The target is an alpha beta-hydrolase from Agaricomycetes.

Target sequence: MSQYSATAVTLVGHSLGAALSLLDSVYLPLHLPSGTTFKTVNYGLPRVGNQAFADYVDANLKLTHINNEEDPIPTVPGMFLGFVHPAGEVHIQDSGSWDTCPGQDNNSTLCIVGDVPNVFDGDLDNHDGPYNGVTMGCKS

Starting antibody Fv, with each chain numbered sequentially: VH: EVQLQQSGAELVKPGASVKLSCTASGFKSPSGNFHWVKQRPEQGLEWIGRIKQPKGKKKYDPKFQGKATITADTSSNTAYLQLSSLTSEDTAVYYCARGDERIYWGQGTTLTVSS VL: DIVLTQSQKFMSTSVGDRVSVTCKASQNDHINYAWYQQKPGQSPKALIYSAFTLFSGVPDRFTGSGSGTDFTLTISNVQSEDLAEYFCQQHYKKYETFGGGTKLEIK

Backbone model:
Amino acid sequence: MSQYSATAVTLVGHSLGAALSLLDSVYLPLHLPSGTTFKTVNYGLPRVGNQAFADYVDANLKLTHINNEEDPIPTVPGMFLGFVHPAGEVHIQDSGSWDTCPGQDNNSTLCIVGDVPNVFDGDLDNHDGPYNGVTMGCKS
Amino acid sequence: EVQLQQSGAELVKPGASVKLSCTASGFKSPSGNFHWVKQRPEQGLEWIGRIKQPKGKKKYDPKFQGKATITADTSSNTAYLQLSSLTSEDTAVYYCARGDERIYWGQGTTLTVSS
Amino acid sequence: DIVLTQSQKFMSTSVGDRVSVTCKASQNDHINYAWYQQKPGQSPKALIYSAFTLFSGVPDRFTGSGSGTDFTLTISNVQSEDLAEYFCQQHYKKYETFGGGTKLEIK
């Protein structure tokens, strides 16, 4: 960065890596030059923090978090435990279309909270994708 | 009050088919899965499958492919479990379940397959 | 397919005791686990999801724990109303699977 005029950082993660990516996107602006812009794109992001954390993210970060079909991971930990998603959800329908989901924990049936109201309704196969034709994870 | 009301007990002959019902009321979310679960005496719970309303998306345990057909009527908030080619192995209590802030279960429907 | 084994079919305990019900999965898949309680003559009731998270209204004497293939439901300060059969459940990629159950008797 010192030898280049780089002023933008993009963070990307999936599943647990998405949670870490979000935490990094809160941390790094405190320790990088002022004027550095940050964008975070996460896939299958679980809830990370409480209402205050989600509000901080909304006020200070550019976050997009993409949820696939009936993936249950973005619905845990549950909201009744005080966990809240930041805004910026994009939900992939069974058809493959992508819907924006305004606000925090949007309960529309076109968004993850309404589409997967509990883990009993989830399908963990959807957690790995496909996300726009790309499937996560290595063959093991 | 959140409720899942299941149809009454059935006594049927081997080789026949039966259709069990489960009607939901009081749920906050208009979307959700109806799950069907089989329980035989002194045996555990066996998940049969689910159907998601209003989408109609279905999923079955492979052990019940060809045995079970799950359908739903969105307008009446009712899910159905049809079991075909009944044998004594199908004698069980059948539960429906659906989530909201917690998982609700119906009262169960006893199916007896006997000649 | 993932098989859930509850090796203890029956357990006996006393009011006030601490008891642990175990469940072992045939594969390590890191998928969320749940615990259900079924009292005699009643429908199952969900206690715990995501291995350790209580459903609303479940007493905090119920605790879920475990990792990998080994999962435990612990009941501290057992009460007489805890007489029930306890089932583990694992969500795996396509299907949901239940353990065989553990009947808890209270002396």

All structures and binding effects described here are computational predictions, not measurements.

## Mutant 1: heavy 33, 50 and 97

Carrying heavy N33->I (CDR-H1), R50->T (CDR-H2) and A97->L (CDR-H3), the antibody is probably a weaker binder than the starting design, our first baseline. Neither can be placed reliably on the target, so contacts cannot explain the difference. The mutations are dropped.

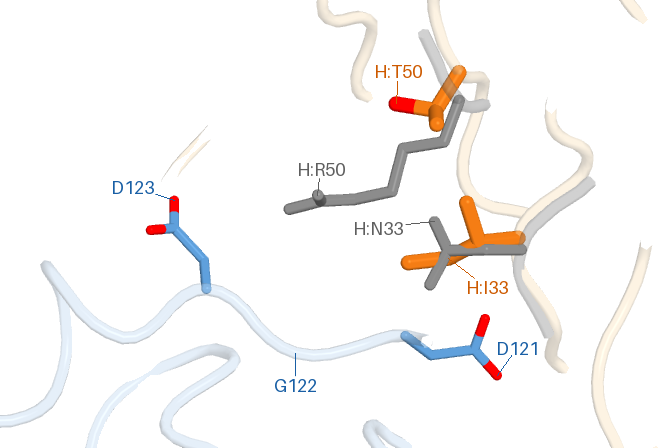
Heavy N33->I and R50->T are shown with target D121, G122 and D123, with old side chains gray, new ones orange and target residues blue. Dashes in these pictures mark polar contacts in a single prediction; the text counts only contacts that most of the models share.

## Mutant 2: light 50

Light S50->G, in CDR-L2, weakens predicted binding. Glycine removes a hydroxyl and frees the backbone, but with the binding mode still uncertain, no lost contact can be identified. Serine stays.

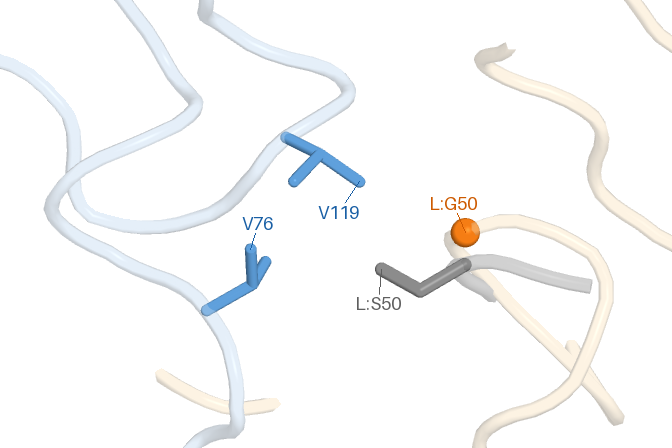
Light S50->G is shown with target V76 and V119.

## Mutant 3: heavy 97 and 100, light 53

Following heavy A97->L and D100->W in CDR-H3 and light T53->V in CDR-L2, predicted binding is reduced. All three add hydrophobic character, yet no dependable docking emerges to show what they touch. None is kept.

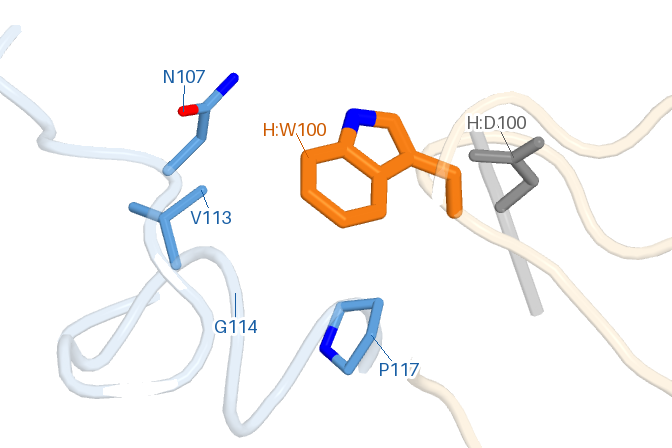
Heavy D100->W is shown with target N107, V113, G114 and P117.

## Mutant 4: heavy 103, light 94

Pairing heavy I103->N (CDR-H3) with light K94->I (CDR-L3) is likely detrimental to binding. One position turns polar and the other hydrophobic, but the complex remains too uncertain to suggest a cause. The starting design is still the baseline.

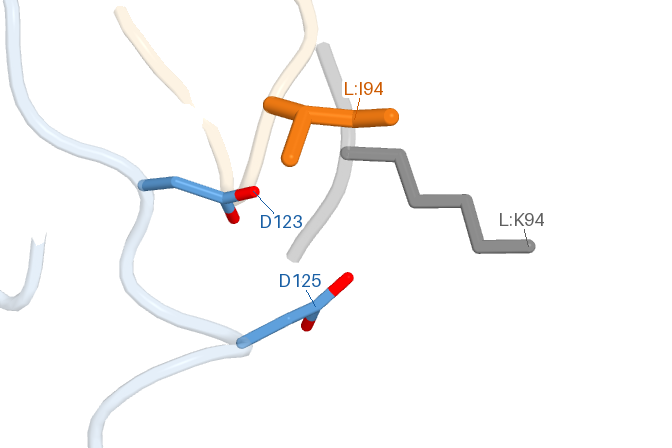
Light K94->I is shown with target D123 and D125.

## Mutant 5: heavy 33, light 91

With heavy N33->A and light H91->Y, the antibody's predicted hold on the target tightens. A well-defined complex now appears around a target loop. Heavy A33 rests against target D121 and hydrogen-bonds to it through its own backbone, while light Y91, in CDR-L3, lies against target V119 and F120.

A small side chain plausibly leaves room for the aspartate, and tyrosine offers the hydrophobic pair a broader ring than histidine. Either mutation could be responsible, and both enter the new baseline.

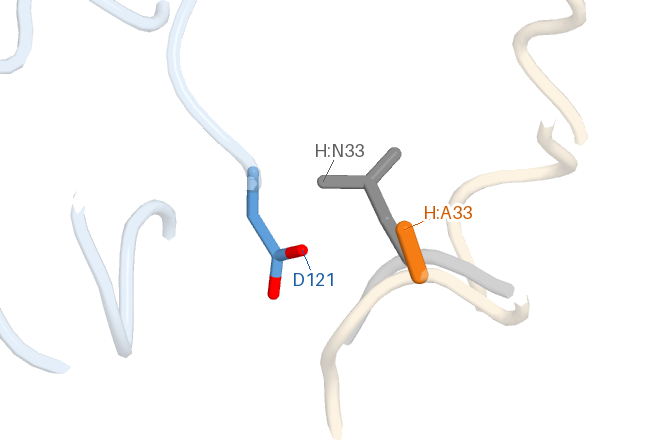
Heavy N33->A is shown with target D121.

## Mutant 6: heavy 32

Predicted affinity after heavy G32->S, in CDR-H1, stands above that of the baseline. Glycine only grazes target P117 and D121, and serine does much the same while also brushing N118. Heavy K52 even loses its salt bridge to target E70. The contacts hardly explain the gain, though serine may steady the antibody loop. It is carried forward.

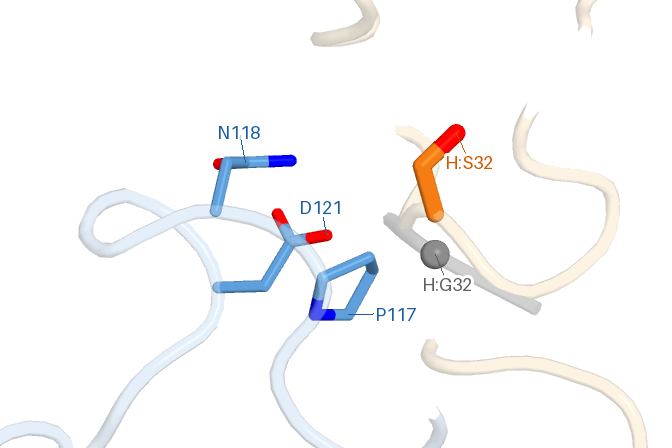
Heavy G32->S is shown with target P117, N118 and D121.

## Mutant 7: heavy 33 and 99, light 55

Carrying heavy A33->R, heavy G99->E and light F55->G, the antibody is probably a far weaker binder than the baseline. In the baseline, heavy A33 meets target D121, heavy G99 (CDR-H3) skims N118, and light F55 (CDR-L2) leans on F120. The mutant no longer docks reliably.

Arginine may be too bulky despite its complementary charge, glutamate brings negative charge toward an acidic loop, and glycine removes an aromatic partner for F120. Any of these could contribute, and all are discarded.

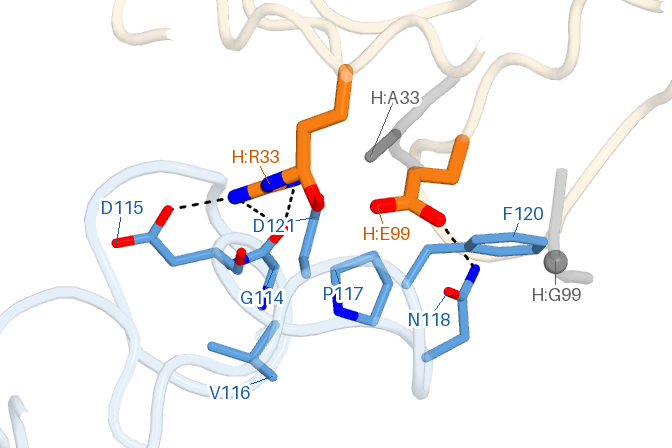
Heavy A33->R and G99->E are shown with target G114 through N118, F120 and D121.

## Mutant 8: heavy 29

Heavy S29->D, in CDR-H1, is predicted to weaken binding. Both side chains make only glancing contact with target P117. Farther away, heavy K52 regains its salt bridge to target E70, but heavy K55 loses its bridges to E70 and D94. The added negative charge may disturb how these lysines meet the acidic surface. Serine is retained.

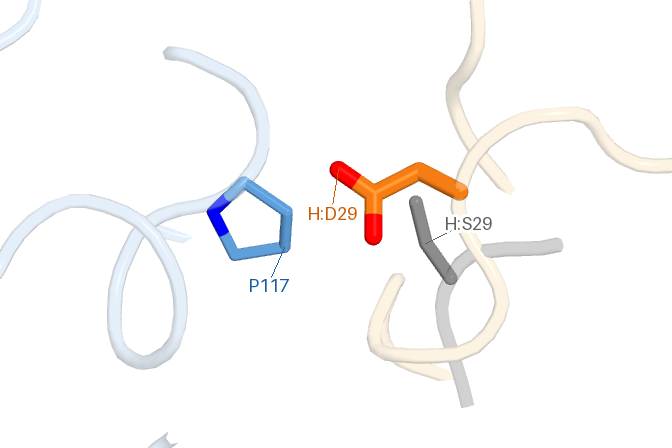
Heavy S29->D is shown with target P117.

## Mutant 9: heavy 54, light 32 and 96

Following heavy P54->L, light N32->W and light E96->H, predicted binding is enhanced. Neither the proline nor the asparagine has a lasting target contact. In their place, heavy L54 (CDR-H2) reaches target T109, and light W32 (CDR-L1) spreads over P72, I73, V76, V119 and L124, a hydrophobic patch well suited to an indole ring. Light 96 (CDR-L3) stays at the edge of target F120 but sheds its negative charge.

Heavy K52 also gains a salt bridge to target E70 and a hydrogen bond to the D121 backbone, while heavy R50 loses its bonds to the D121 and G122 backbone. The tryptophan is an appealing explanation, but it is not tested alone. All three mutations join the baseline.

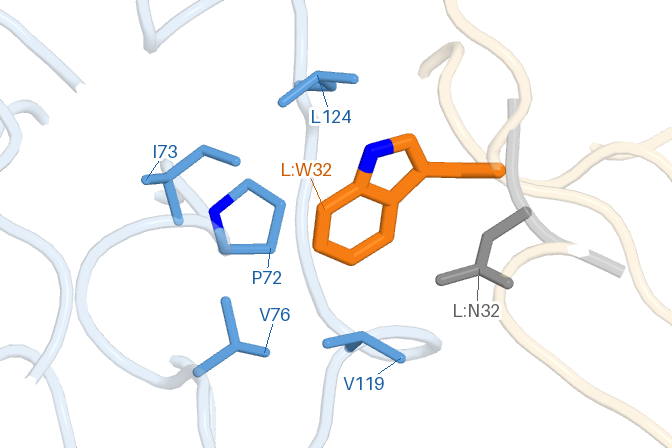
Light N32->W is shown with target P72, I73, V76, V119 and L124.

## Mutant 10: heavy 30 and 99, light 92 and 94

Combining heavy P30->T and G99->V with light Y92->S and K94->L is likely beneficial for binding. Heavy V99 settles against target N118 and F120, where glycine offers almost nothing, and heavy H35 and light Q89 also close in on F120. Heavy 30 (CDR-H1) has no persistent contact in either form.

In CDR-L3, light S92 preserves the tyrosine's contact and backbone-to-backbone hydrogen bond with target L124, and light L94 touches D123 as the lysine does. Heavy R50 recovers its bond to the D121 backbone, while heavy K59 loses salt bridges to E70 and D123, and heavy S31 a bond to the G114 backbone. Better enclosure of F120 may outweigh these losses. The whole set becomes the baseline.

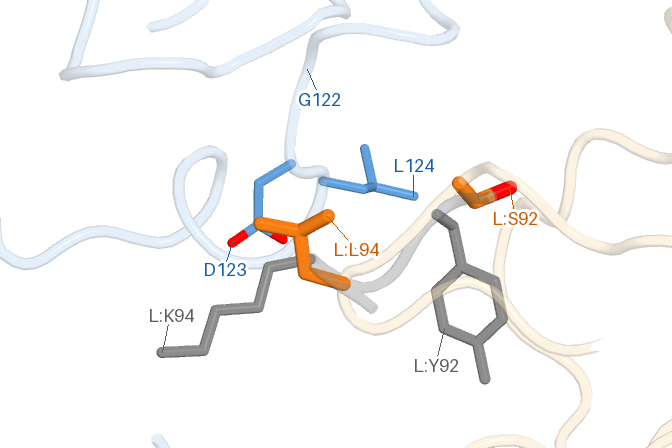
Light Y92->S and K94->L are shown with target G122, D123 and L124.

## Mutant 11: light 91 and 92

With light Y91->F and S92->D, the predicted hold on the target is essentially unchanged. Phenylalanine still covers target V119 and F120, suggesting that the ring matters more than the hydroxyl. Aspartate keeps the main-chain bond to L124, which needs no particular side chain, although light K93 slips off L124. The baseline stands.

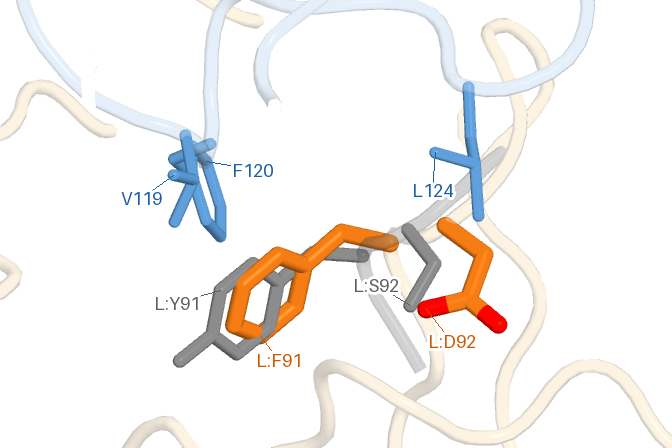
Light S92->D and Y91->F are shown with target V119, F120 and L124.

## Mutant 12: heavy 35 and 55, light 96

Predicted affinity after heavy H35->D, heavy K55->Y and light H96->I falls below that of the baseline. Heavy H35 (CDR-H1) touches target F120 and hydrogen-bonds to D121, whereas aspartate sets one negative charge beside another. Heavy Y55 (CDR-H2) contacts target L110 but forfeits the lysine's hydrogen bonds to Q93 and the T109 backbone. Light I96 still touches F120, but cannot make the bond that histidine by now forms with its backbone.

Each mutation thus removes polar interactions, which rearranged contacts elsewhere apparently fail to replace. None is kept.

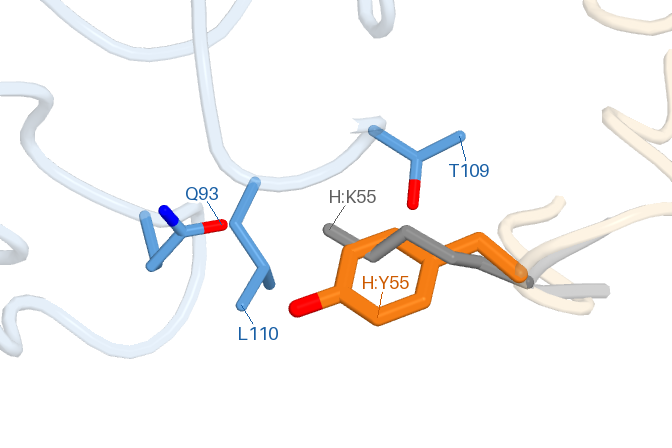
Heavy K55->Y is shown with target Q93, T109 and L110.

## Mutant 13: heavy 31 and 57, light 91 and 94

Carrying heavy S31->A and K57->L with light Y91->K and L94->R, the antibody is probably a much weaker binder than the baseline. Heavy L57 (CDR-H2) merely touches target D94, where lysine forms salt bridges with E70, D94 and D115. Light K91 leaves V119 and F120 for a hydrogen bond to the G122 backbone.

The antibody shifts on the target, and heavy R50 and K52 lose their bonds to the D121 backbone. There are gains, including closer contact between heavy A31 (CDR-H1) and target P117 and a salt bridge from light R94 to D125. These seem poor compensation for the lost lysine and aromatic ring, and the mutant is dropped.

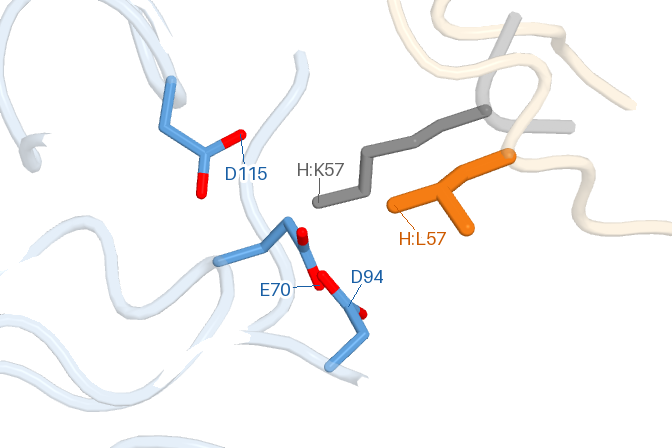
Heavy K57->L is shown with target E70, D94 and D115.

## Mutant 14: heavy 54, light 92 and 94

Heavy L54->F with light S92->D and L94->A has little or no effect on predicted binding. The same partners remain: target T109 for heavy 54, L124 for light 92 and D123 for light 94. Heavy S31 gains a bond to the G114 backbone and heavy K55 a salt bridge to D115, while heavy R50 loses its bond to the D121 backbone and light K93 its contact with L124. The mutated positions appear tolerant, and the baseline is retained.

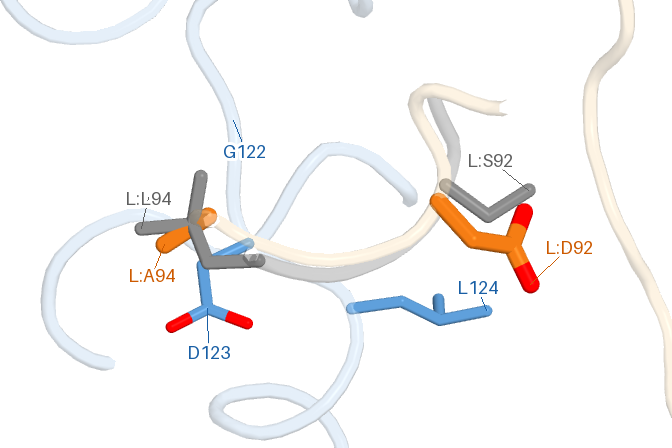
Light S92->D and L94->A are shown with target G122, D123 and L124.

## What this target wants

The best design is mutant 10, which docks confidently and is predicted to bind far better than the start. It carries heavy P30->T, G32->S, N33->A, P54->L and G99->V, and light N32->W, H91->Y, Y92->S, K94->L and E96->H.

Final sequence: VH: EVQLQQSGAELVKPGASVKLSCTASGFKSTSSAFHWVKQRPEQGLEWIGRIKQLKGKKKYDPKFQGKATITADTSSNTAYLQLSSLTSEDTAVYYCARVDERIYWGQGTTLTVSS VL: DIVLTQSQKFMSTSVGDRVSVTCKASQNDHIWYAWYQQKPGQSPKALIYSAFTLFSGVPDRFTGSGSGTDFTLTISNVQSEDLAEYFCQQYSKLYHTFGGGTKLEIK

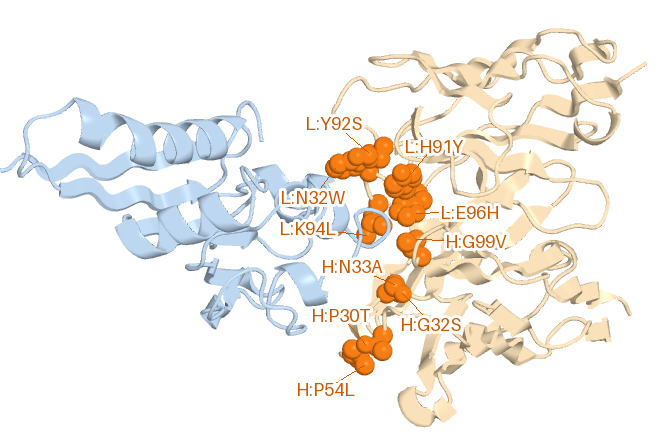
The whole final complex shows the target in pale blue and the antibody in pale orange, with side chains that differ from the start as orange spheres.

The predictions favor enclosing target V119 and F120 with an aromatic ring at light 91 and aliphatic side chains at heavy 99 and 103, while light W32 covers the neighboring patch of P72, V119 and L124. They favor hydrogen-bond donors along the same target loop, with heavy H35 meeting D121 and light H96 the F120 backbone, and a small residue at heavy 33 whose backbone can reach D121.

The acidic surface of target E70, D94 and D115 suits the positive charges of heavy R50, K52 and K57, with heavy K55 bonding to Q93 and T109 nearby. Heavy 54 accepts either leucine or phenylalanine, and light 92 and 94 allow some variety.

The predictions disfavor aspartate at heavy 29. Less certainly, because these changes come in groups, they argue against acids at heavy 35 or 99, bulk at heavy 33, lysine at light 91, loss of the ring at light 55, and trading the CDR-H2 lysines for uncharged side chains.